The target is 7,8-dihydroneopterin aldolase from Sulfurivirga, an enzyme of folate biosynthesis. The site is a largely helical surface with adjoining loops, and the binder is an antibody Fv. All structures and outcomes here are computed predictions, not laboratory measurements.

Target sequence: MQAQTPMDRIFIEQLEVKCIIGILPWEKQVPQPLRFDIELLLPLRAAGEENDLSKTVDYAEVAQRIESLLSTPHELIETVAEKVCHALLSTYPAVQQVHLRVHKPAAVQAARSVGVEIWRGR

Starting binder: VH: EVQLVESGGGVVQPGRSLRLSCAASEFTPDDYSEHWVRQAPGKGLEWVALISQHSGKKYYADSVKGRFTISRDNSKNTLYLQMNSLRAEDTAVYYCARYGYTLGVGSYYFDVWGQGTTVTVSS VL: EIVMTQSPAFMSATPGDKVNISCKASQDIIDFLNWYQQKPGEAAIFIIQEAEILQPGISPRFSGSGYGTDFTLTINNIESEDAAYYFCLQNLIHELTFGGGTKVEIK

Backbone model:
């Protein structure tokens, strides 16, 4: 098996945040779930070998930042995605790239989920 | 009501060291960070350092990197700032403060500040 | 490090005035900017979240605006109890930084 990623990553799968999201009148009044798949691409060897917290990222902090960001209303999930990536890249200098999927499962009833997927790097 | 009390300030010569303490009346929640913030005479606030309660990760302002060390003793609910190689520009009132997210407020903010301890570095 | 430049450093206002306080960031901080009010001898009070969101219990005479690098705190119909030190704080990154502050006096 050779299909390896080119770089180590920290990941969070399906982080659910209830939030005000959307442009429609009902969306501005009723919280909806968003779900986040997040990958932070950074070298992890030194953190692991040295047991050095300064060389890794606290994924509990990442989750909290996203929850805090969504405590305020947003219209477009594209905007949410851009803000999340910008904040994570700014906060964690060691992170070289963020891969983010934002799922809005309640947006299209016939679909299991809809969303956006972005990659942002340094 | 959480209270933070700083101590250890004083008058010292340049190049010397001081250690500041900040005693907390209650345990700091895991999702908070503890900070040192200083205010030089006639100047605004300057953030100095933080330590995350959950991870123990430490961050420093560029002006103090390599000279100051933040630490915490959870058994005593006490935050420390070890200040080495002190300079005249380090003269300030030093506050400890905690910074965290509260669901009732819906934001990260400094919810508790100490009263401050004065450090004077004079040649 | 993200440098926050706040102006003016001092101002004097008359009750009923509208006053603006500026805070500028050295790099794009989106809307990760908060405003605090500190009266002499008191703890600082959190008044504006994320550039524009008024905190519960804070007078609607206060408002905030801005995005990216340029931010403004506005106090409409200023009152004598608004005499205080006001400062901005960026919280985009762990290394928090404050604006230099604005002392507001009421005549």
């Amino acid at each position: 098996m050779q299909a390896q990623t080119p770089m180590d990553r920290i990941f969070i799968e399906q982080l659910e945040v209830k939030c005000i999201i959307g442009i429609l009148p009902w969306e501005k009044q009723v919280p909806q779930p968003l779900r986040f798949d997040i990958e932070l691409l950074l070298p992890l060897r030194a953190a692991g070998e040295e047991n050095d917290l300064s060389k890794t990222v606290d994924y509990a902090e990442v989750a909290q930042r996203i929850e805090s960001l969504l405590s305020t209303p947003h219209e477009l999930i594209e905007t949410v995605a851009e803000k999340v990536c910008h904040a994570l890249l700014s906060t964690y200098p060691a992170v070289q790239q963020v891969h983010l999927r934002v799922h809005k499962p309640a947006a299209v009833q016939a679909a299991r989920s809809v969303g956006v997927e972005i990659w942002r790097g340094r | 009501e959480v209270q933070l009390v700083e101590s250890g300030g004083g008058v010292v010569q340049p190049g010397r060291s001081l250690r500041l303490s900040c005693a907390a009346s209650e345990f700091t929640p895991d999702d908070y960070s503890e900070h040192w913030v200083r205010q030089a005479p006639g100047k605004g606030l300057e953030w100095v350092a933080l330590i995350s309660q959950h991870s123990g990760k430490k961050y420093y302002a560029d002006s103090v990197k390599g000279r100051f060390t933040i630490s915490r003793d959870n058994s005593k609910n006490t935050l420390y700032l070890q200040m080495n190689s002190l300079r005249a520009e380090d003269t300030a009132v030093y506050y400890c403060a905690r910074y965290g997210y509260t669901l009732g407020v819906g934001s990260y903010y400094f919810d508790v500040w100490g009263q401050g301890t004065t450090v004077t570095v004079s040649s | 490090e993200i440098v926050m430049t706040q102006s003016p450093a001092f101002m004097s206002a008359t009750p009923g005035d509208k006053v603006n306080i500026s805070c500028k960031a050295s790099q794009d901080i989106i809307d990760f900017l908060n405003w605090y009010q500190q009266k002499p001898g008191e703890a600082a009070i959190f008044i504006i979240q994320e550039a524009e969101i008024l905190q519960p219990g804070i007078s609607p005479r206060f408002s905030g605006s801005g995005y990216g690098t340029d931010f403004t705190l506005t106090i409409n119909n200023i009152e004598s109890e608004d005499a205080a030190y006001y400062f901005c704080l960026q919280n985009l990154i762990h290394e928090l930084t404050f604006g230099g502050g604005t002392k507001v006096e009421i005549k």

Residues are numbered sequentially along each chain, not by an antibody scheme. Each variant is made from the best design so far, called the parent.

Problem. Light-chain Ile53, in CDR-L2, rests against target Thr72. Does I53Y bring about stronger predicted binding than the parent's?

Solution. Yes, stronger binding is predicted, and this variant becomes the parent. The tyrosine keeps the Thr72 contact, reaches target Pro73 and hydrogen-bonds to its backbone. A flat aromatic ring may suit this loop better than a branched aliphatic side chain.

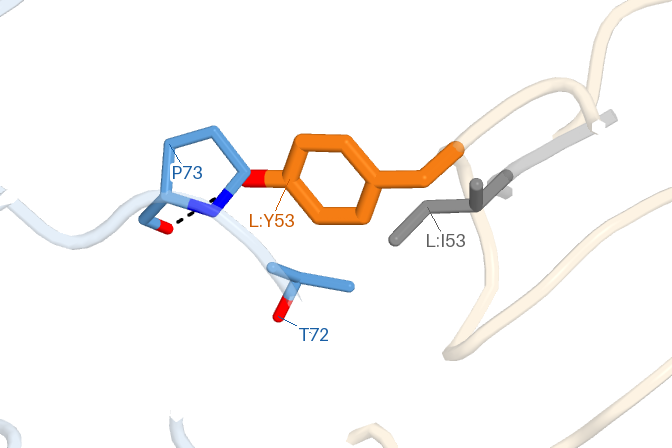
Light-chain I53Y, with the old side chain gray, the new one orange, and target Thr72 and Pro73 blue. Only one of the repeated predictions is pictured each time, with dashes for its possible hydrogen bonds; only those that persist from model to model count as bonds in the text.

Problem. Heavy-chain Lys57, in CDR-H2, grazes target Leu53, Thr56 and Asp58. Does the K57A variant enhance predicted binding?

Solution. No, predicted binding is essentially unaltered, and the parent stays. Alanine makes no lasting target contact, which suggests that the lysine contributes little.

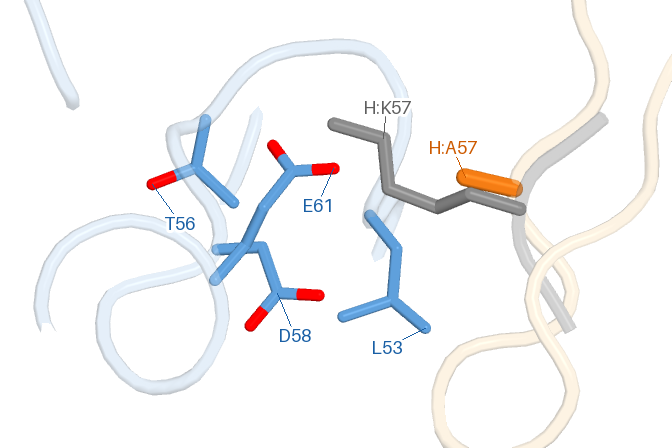
Heavy-chain K57A with target Leu53, Thr56, Asp58 and Glu61.

Problem. Heavy-chain Ser55 brushes target Leu53 and Asp58, heavy-chain Gly106 hydrogen-bonds through its backbone to target Ser71, and light-chain Tyr53 covers target Thr72 and Pro73. If you tried heavy-chain S55E/G106D with light-chain Y53R, what would you anticipate?

Solution. A decline in predicted binding, so none is kept. The new aspartate and arginine preserve their predecessors' contacts, but the glutamate sits against target Asp58. Repulsion between these acids is a plausible cause, though no edit is isolated, and light-chain Gln49 also loses its hydrogen bond to target Ser71.

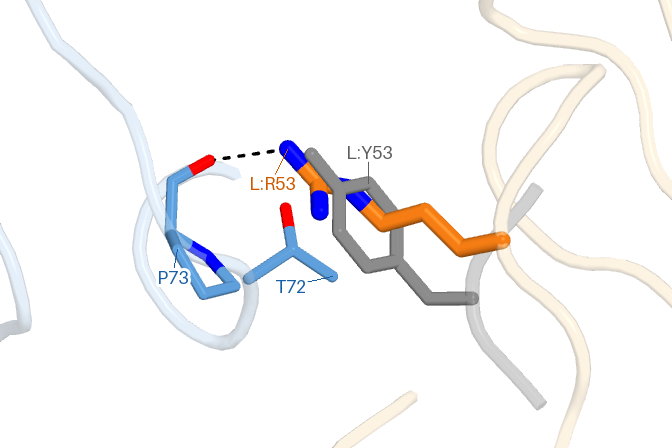
Light-chain Y53R with target Thr72 and Pro73.

Problem. Light-chain Phe32, in CDR-L1, lies against target Leu69 and Ala87. Should I prioritize F32I when choosing which binders to make?

Solution. There is no particular reason to; modelled binding is about unchanged, and phenylalanine stays. Isoleucine loses target Ala87 but still meets Leu69, so a smaller hydrophobic group appears sufficient.

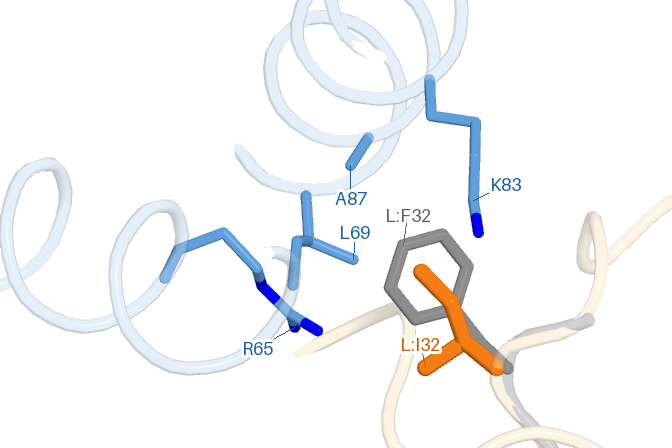
Light-chain F32I with target Arg65, Leu69, Lys83 and Ala87.

Problem. Heavy-chain Ser55 skims target Leu53 and Asp58, light-chain Phe32 contacts target Leu69 and Ala87, and light-chain Ile93 touches target Ser90. Would you keep or drop a variant combining heavy-chain S55W with light-chain F32Y/I93H?

Solution. Drop it; predicted binding suffers greatly. The tryptophan spreads over target Leu53 and Thr56 through Tyr59, and the histidine hydrogen-bonds to target Ser90. However, the new tyrosine lacks the Leu69 contact, and light-chain Asn91 loses its backbone hydrogen bond to target Arg65. Added contacts may fail to compensate for a disturbed light-chain fit, but no single edit can be blamed.

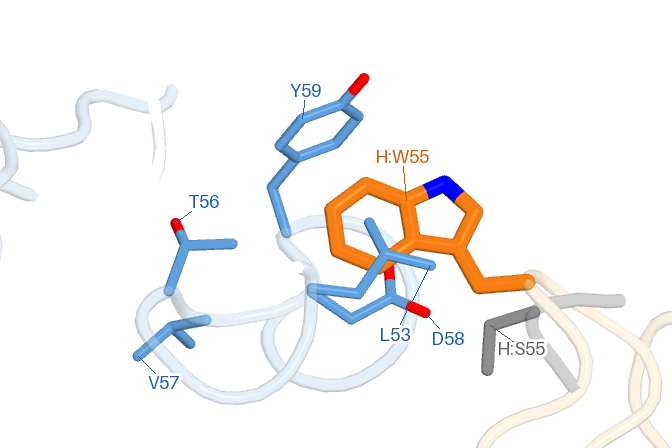
Heavy-chain S55W with target Leu53 and Thr56 through Tyr59.

Problem. Heavy-chain Ser107, in CDR-H3, only just reaches target Ser71. Does S107F bring about stronger predicted binding than the parent's?

Solution. No; predicted binding roughly matches that of the parent, which stays. The ring merely brushes target Ser68 and Ser71, although heavy-chain Tyr101 gains contact with target Glu67. The extra bulk probably finds no pocket to fill.

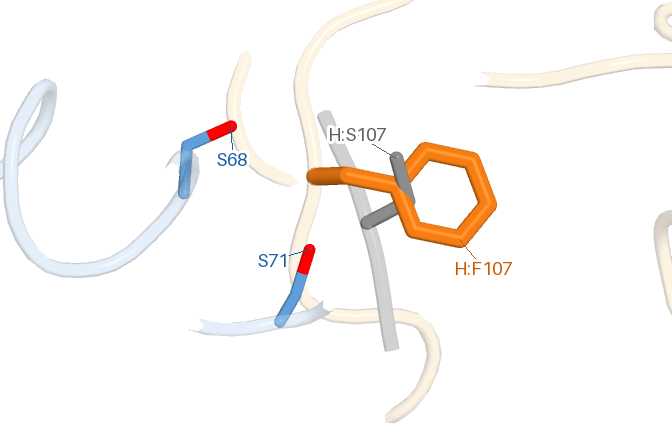
Heavy-chain S107F with target Ser68 and Ser71.

Problem. Heavy-chain His54 hydrogen-bonds to target Asp58, and light-chain Ile30 leans on target Lys83 and His86. Does heavy-chain H54R with light-chain I30Y enhance predicted binding?

Solution. Yes, it enhances predicted binding, and both edits enter the parent. The arginine forms a salt bridge with target Asp58 and touches Ala60, while the tyrosine spans target Glu82, Lys83 and His86. Charge pairing and broader packing could each help, and their shares cannot be separated.

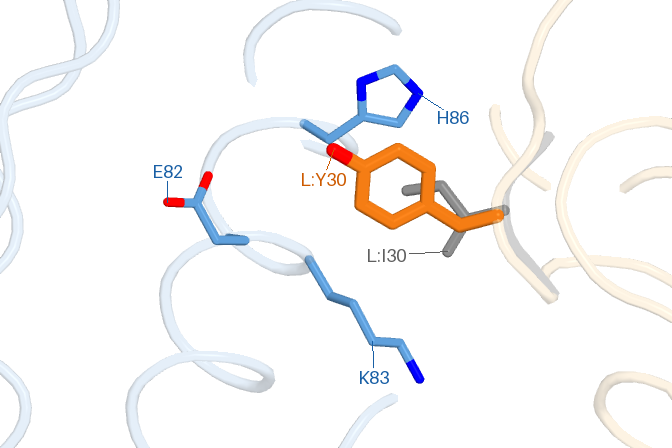
Light-chain I30Y with target Glu82, Lys83 and His86.

Problem. Light-chain Leu92, in CDR-L3, nestles against target His86, Ala87 and Ser90, while its backbone hydrogen-bonds to target Arg65 and Thr91. What outcome would you anticipate from L92Q?

Solution. A large decline in computed binding, so leucine stays. Glutamine retains the backbone bonds and adds hydrogen bonds to target His86 and Ser90, but loses Ala87. Burying an amide means stripping away its water, and the new bonds probably cannot repay that cost and the lost hydrophobic packing.

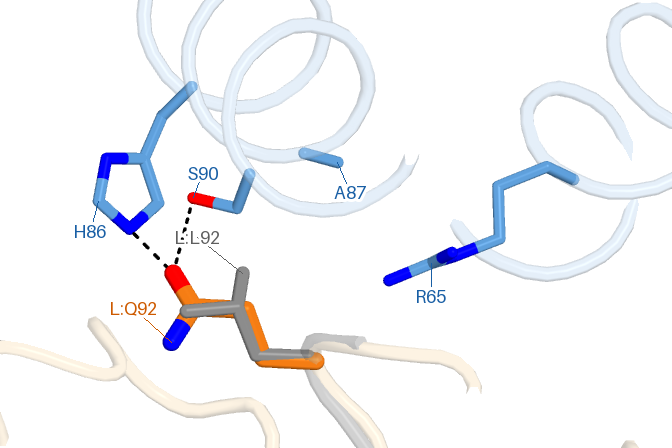
Light-chain L92Q with target Arg65, His86, Ala87 and Ser90.

Problem. Heavy-chain Asp31, in CDR-H1, sits against target Gln64. Should I prioritize D31N?

Solution. Not particularly; expected binding is about the same, and the parent stands. Asparagine only grazes Gln64, suggesting that neither this contact nor the negative charge matters much.

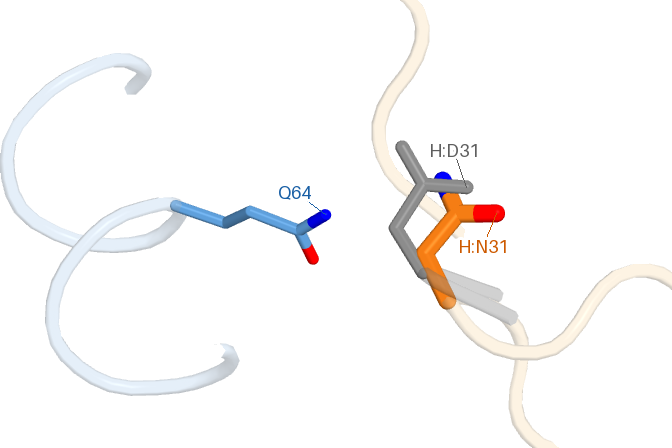
Heavy-chain D31N with target Gln64.

Problem. Light-chain His94, in CDR-L3, hydrogen-bonds to target Glu61 and the Thr91 backbone, and lies against both residues and Tyr92. Would you keep the H94E variant or drop it?

Solution. Drop it; modelled binding suffers. Glutamate still touches target Thr91, but loses the hydrogen bonds and the Tyr92 contact and brings negative charge near Glu61. Repulsion and lost contacts probably both contribute.

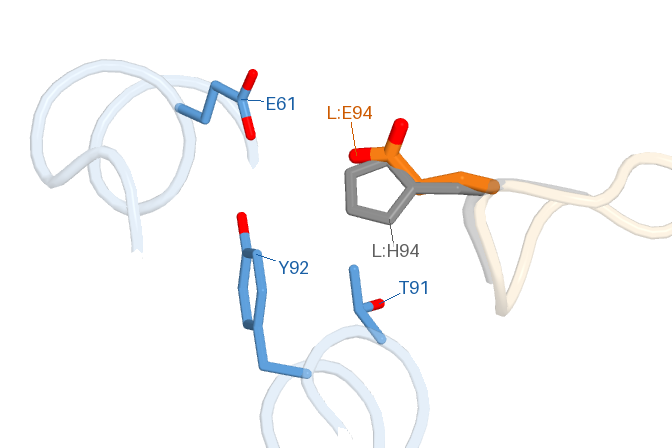
Light-chain H94E with target Glu61, Thr91 and Tyr92.

Problem. Heavy-chain Asp31 meets target Gln64, while light-chain Gln55 has no persistent target contact. Does heavy-chain D31N with light-chain Q55L strengthen predicted binding?

Solution. No; predicted binding is on a par with the parent's, and neither edit is adopted. The asparagine skims Gln64, and the leucine does not engage the target. Light-chain Gln49 loses its hydrogen bond to target Ser71, apparently at little cost.

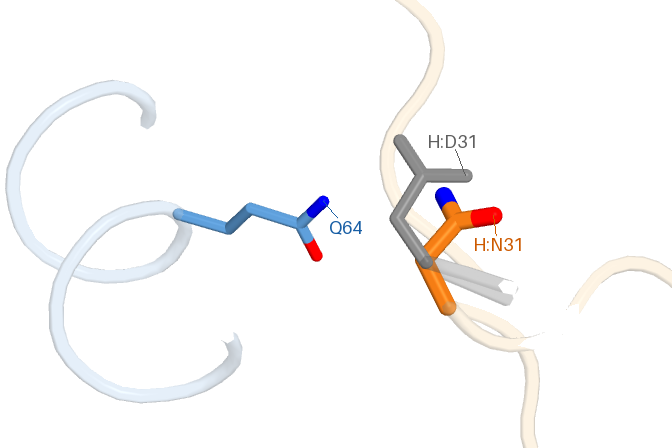
Heavy-chain D31N beside target Gln64.

Problem. Light-chain Tyr53 lies over target Thr72 and Pro73 and hydrogen-bonds to the proline's backbone. Does the Y53H variant enhance predicted binding?

Solution. No, predicted binding is practically unaltered, and tyrosine stays. Histidine contacts only Thr72, so the Pro73 interactions look dispensable. Tyrosine's advantage over isoleucine may instead come from having a polar aromatic side chain, as histidine does.

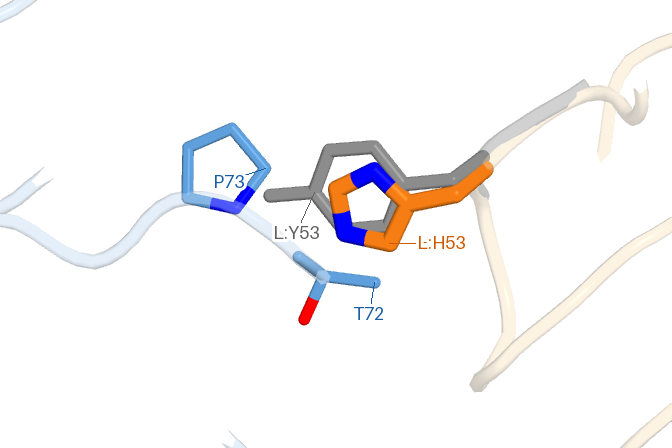
Light-chain Y53H with target Thr72 and Pro73.

Problem. Heavy-chain Asp31 touches target Gln64, and heavy-chain Arg54 pairs with target Asp58 and meets Ala60. Heavy-chain Lys57 now contacts target Ser54 and hydrogen-bonds to the Thr56 backbone. If you tried heavy-chain D31N/R54Y/K57L, what would you anticipate?

Solution. Essentially no change in computed binding, so the parent remains. The asparagine brushes target Gln64, the tyrosine rests on Asp58, and the leucine keeps only Ser54. The salt bridge seems replaceable, perhaps by ring packing, although the edits could offset one another.

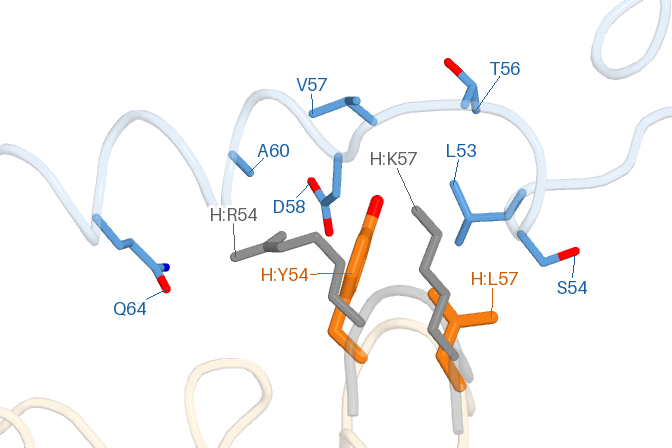
Heavy-chain R54Y/K57L with target residues including Ser54, Thr56, Asp58 and Ala60.

Problem. Light-chain Asp31 forms a salt bridge with target Lys83. Heavy-chain Asp31 contacts target Gln64, and heavy-chain Lys57 engages target Ser54 and Thr56. Should I prioritize heavy-chain D31N/K57N with light-chain D31E?

Solution. Yes, prioritize it; predicted binding rises, and all three edits are carried forward. Heavy-chain Asn31 grazes target Gln64, heavy-chain Asn57 touches target Ser54, and light-chain Glu31 lies against target Lys83 without the salt bridge. Light-chain hydrogen bonds to target His86 and Pro73 also disappear, so the contacts do not explain the gain. Earlier neutral results at these heavy-chain positions hint at light-chain D31E, but no variant isolates it.

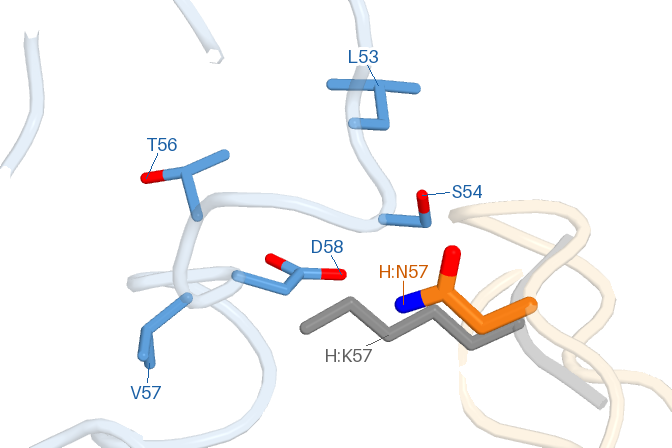
Heavy-chain K57N with target Leu53, Ser54, Thr56, Val57 and Asp58.

This last variant is the best overall, with predicted binding far better than that of the starting design. It carries heavy-chain D31N/H54R/K57N and light-chain I30Y/D31E/I53Y.

Final binder: VH: EVQLVESGGGVVQPGRSLRLSCAASEFTPDNYSEHWVRQAPGKGLEWVALISQRSGNKYYADSVKGRFTISRDNSKNTLYLQMNSLRAEDTAVYYCARYGYTLGVGSYYFDVWGQGTTVTVSS VL: EIVMTQSPAFMSATPGDKVNISCKASQDIYEFLNWYQQKPGEAAIFIIQEAEYLQPGISPRFSGSGYGTDFTLTINNIESEDAAYYFCLQNLIHELTFGGGTKVEIK

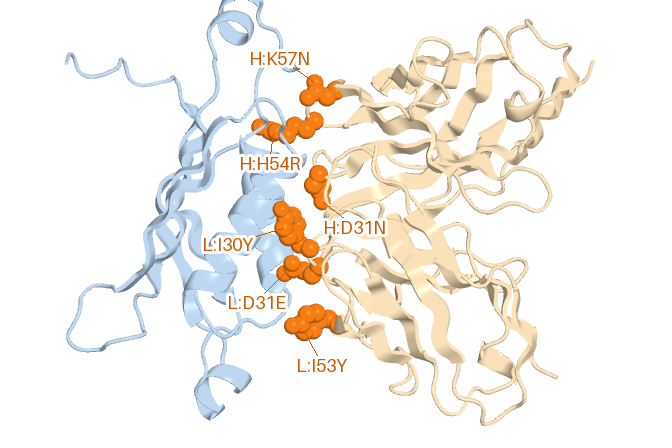
The final complex, with the target pale blue, the binder pale orange, and side chains that differ from the start as orange spheres.

The predictions favor a binder that preserves CDR-L3. That means hydrophobic leucine at light-chain 92, histidine at light-chain 94 facing target Glu61, and backbone hydrogen bonds to target Arg65 and Thr91. Alongside it, heavy-chain Tyr101, Gly106 and Tyr108 line the target helix from Gln64 to Ser71, though none is tested alone.

They also favor a polar aromatic at light-chain 53, beside target Thr72, and accept phenylalanine or isoleucine at light-chain 32. Light-chain Tyr30 and heavy-chain Arg54 are favored as a pair, and light-chain Glu31 together with asparagines at heavy-chain 31 and 57. Single edits at heavy-chain 31, 57 and 107 make little predicted difference.

The predictions argue against glutamine at light-chain 92, an acid facing target Glu61 and probably one facing Asp58, and the combination of heavy-chain S55W with light-chain F32Y/I93H. On this surface, extra hydrogen bonds or bulk are not enough by themselves to improve predicted binding.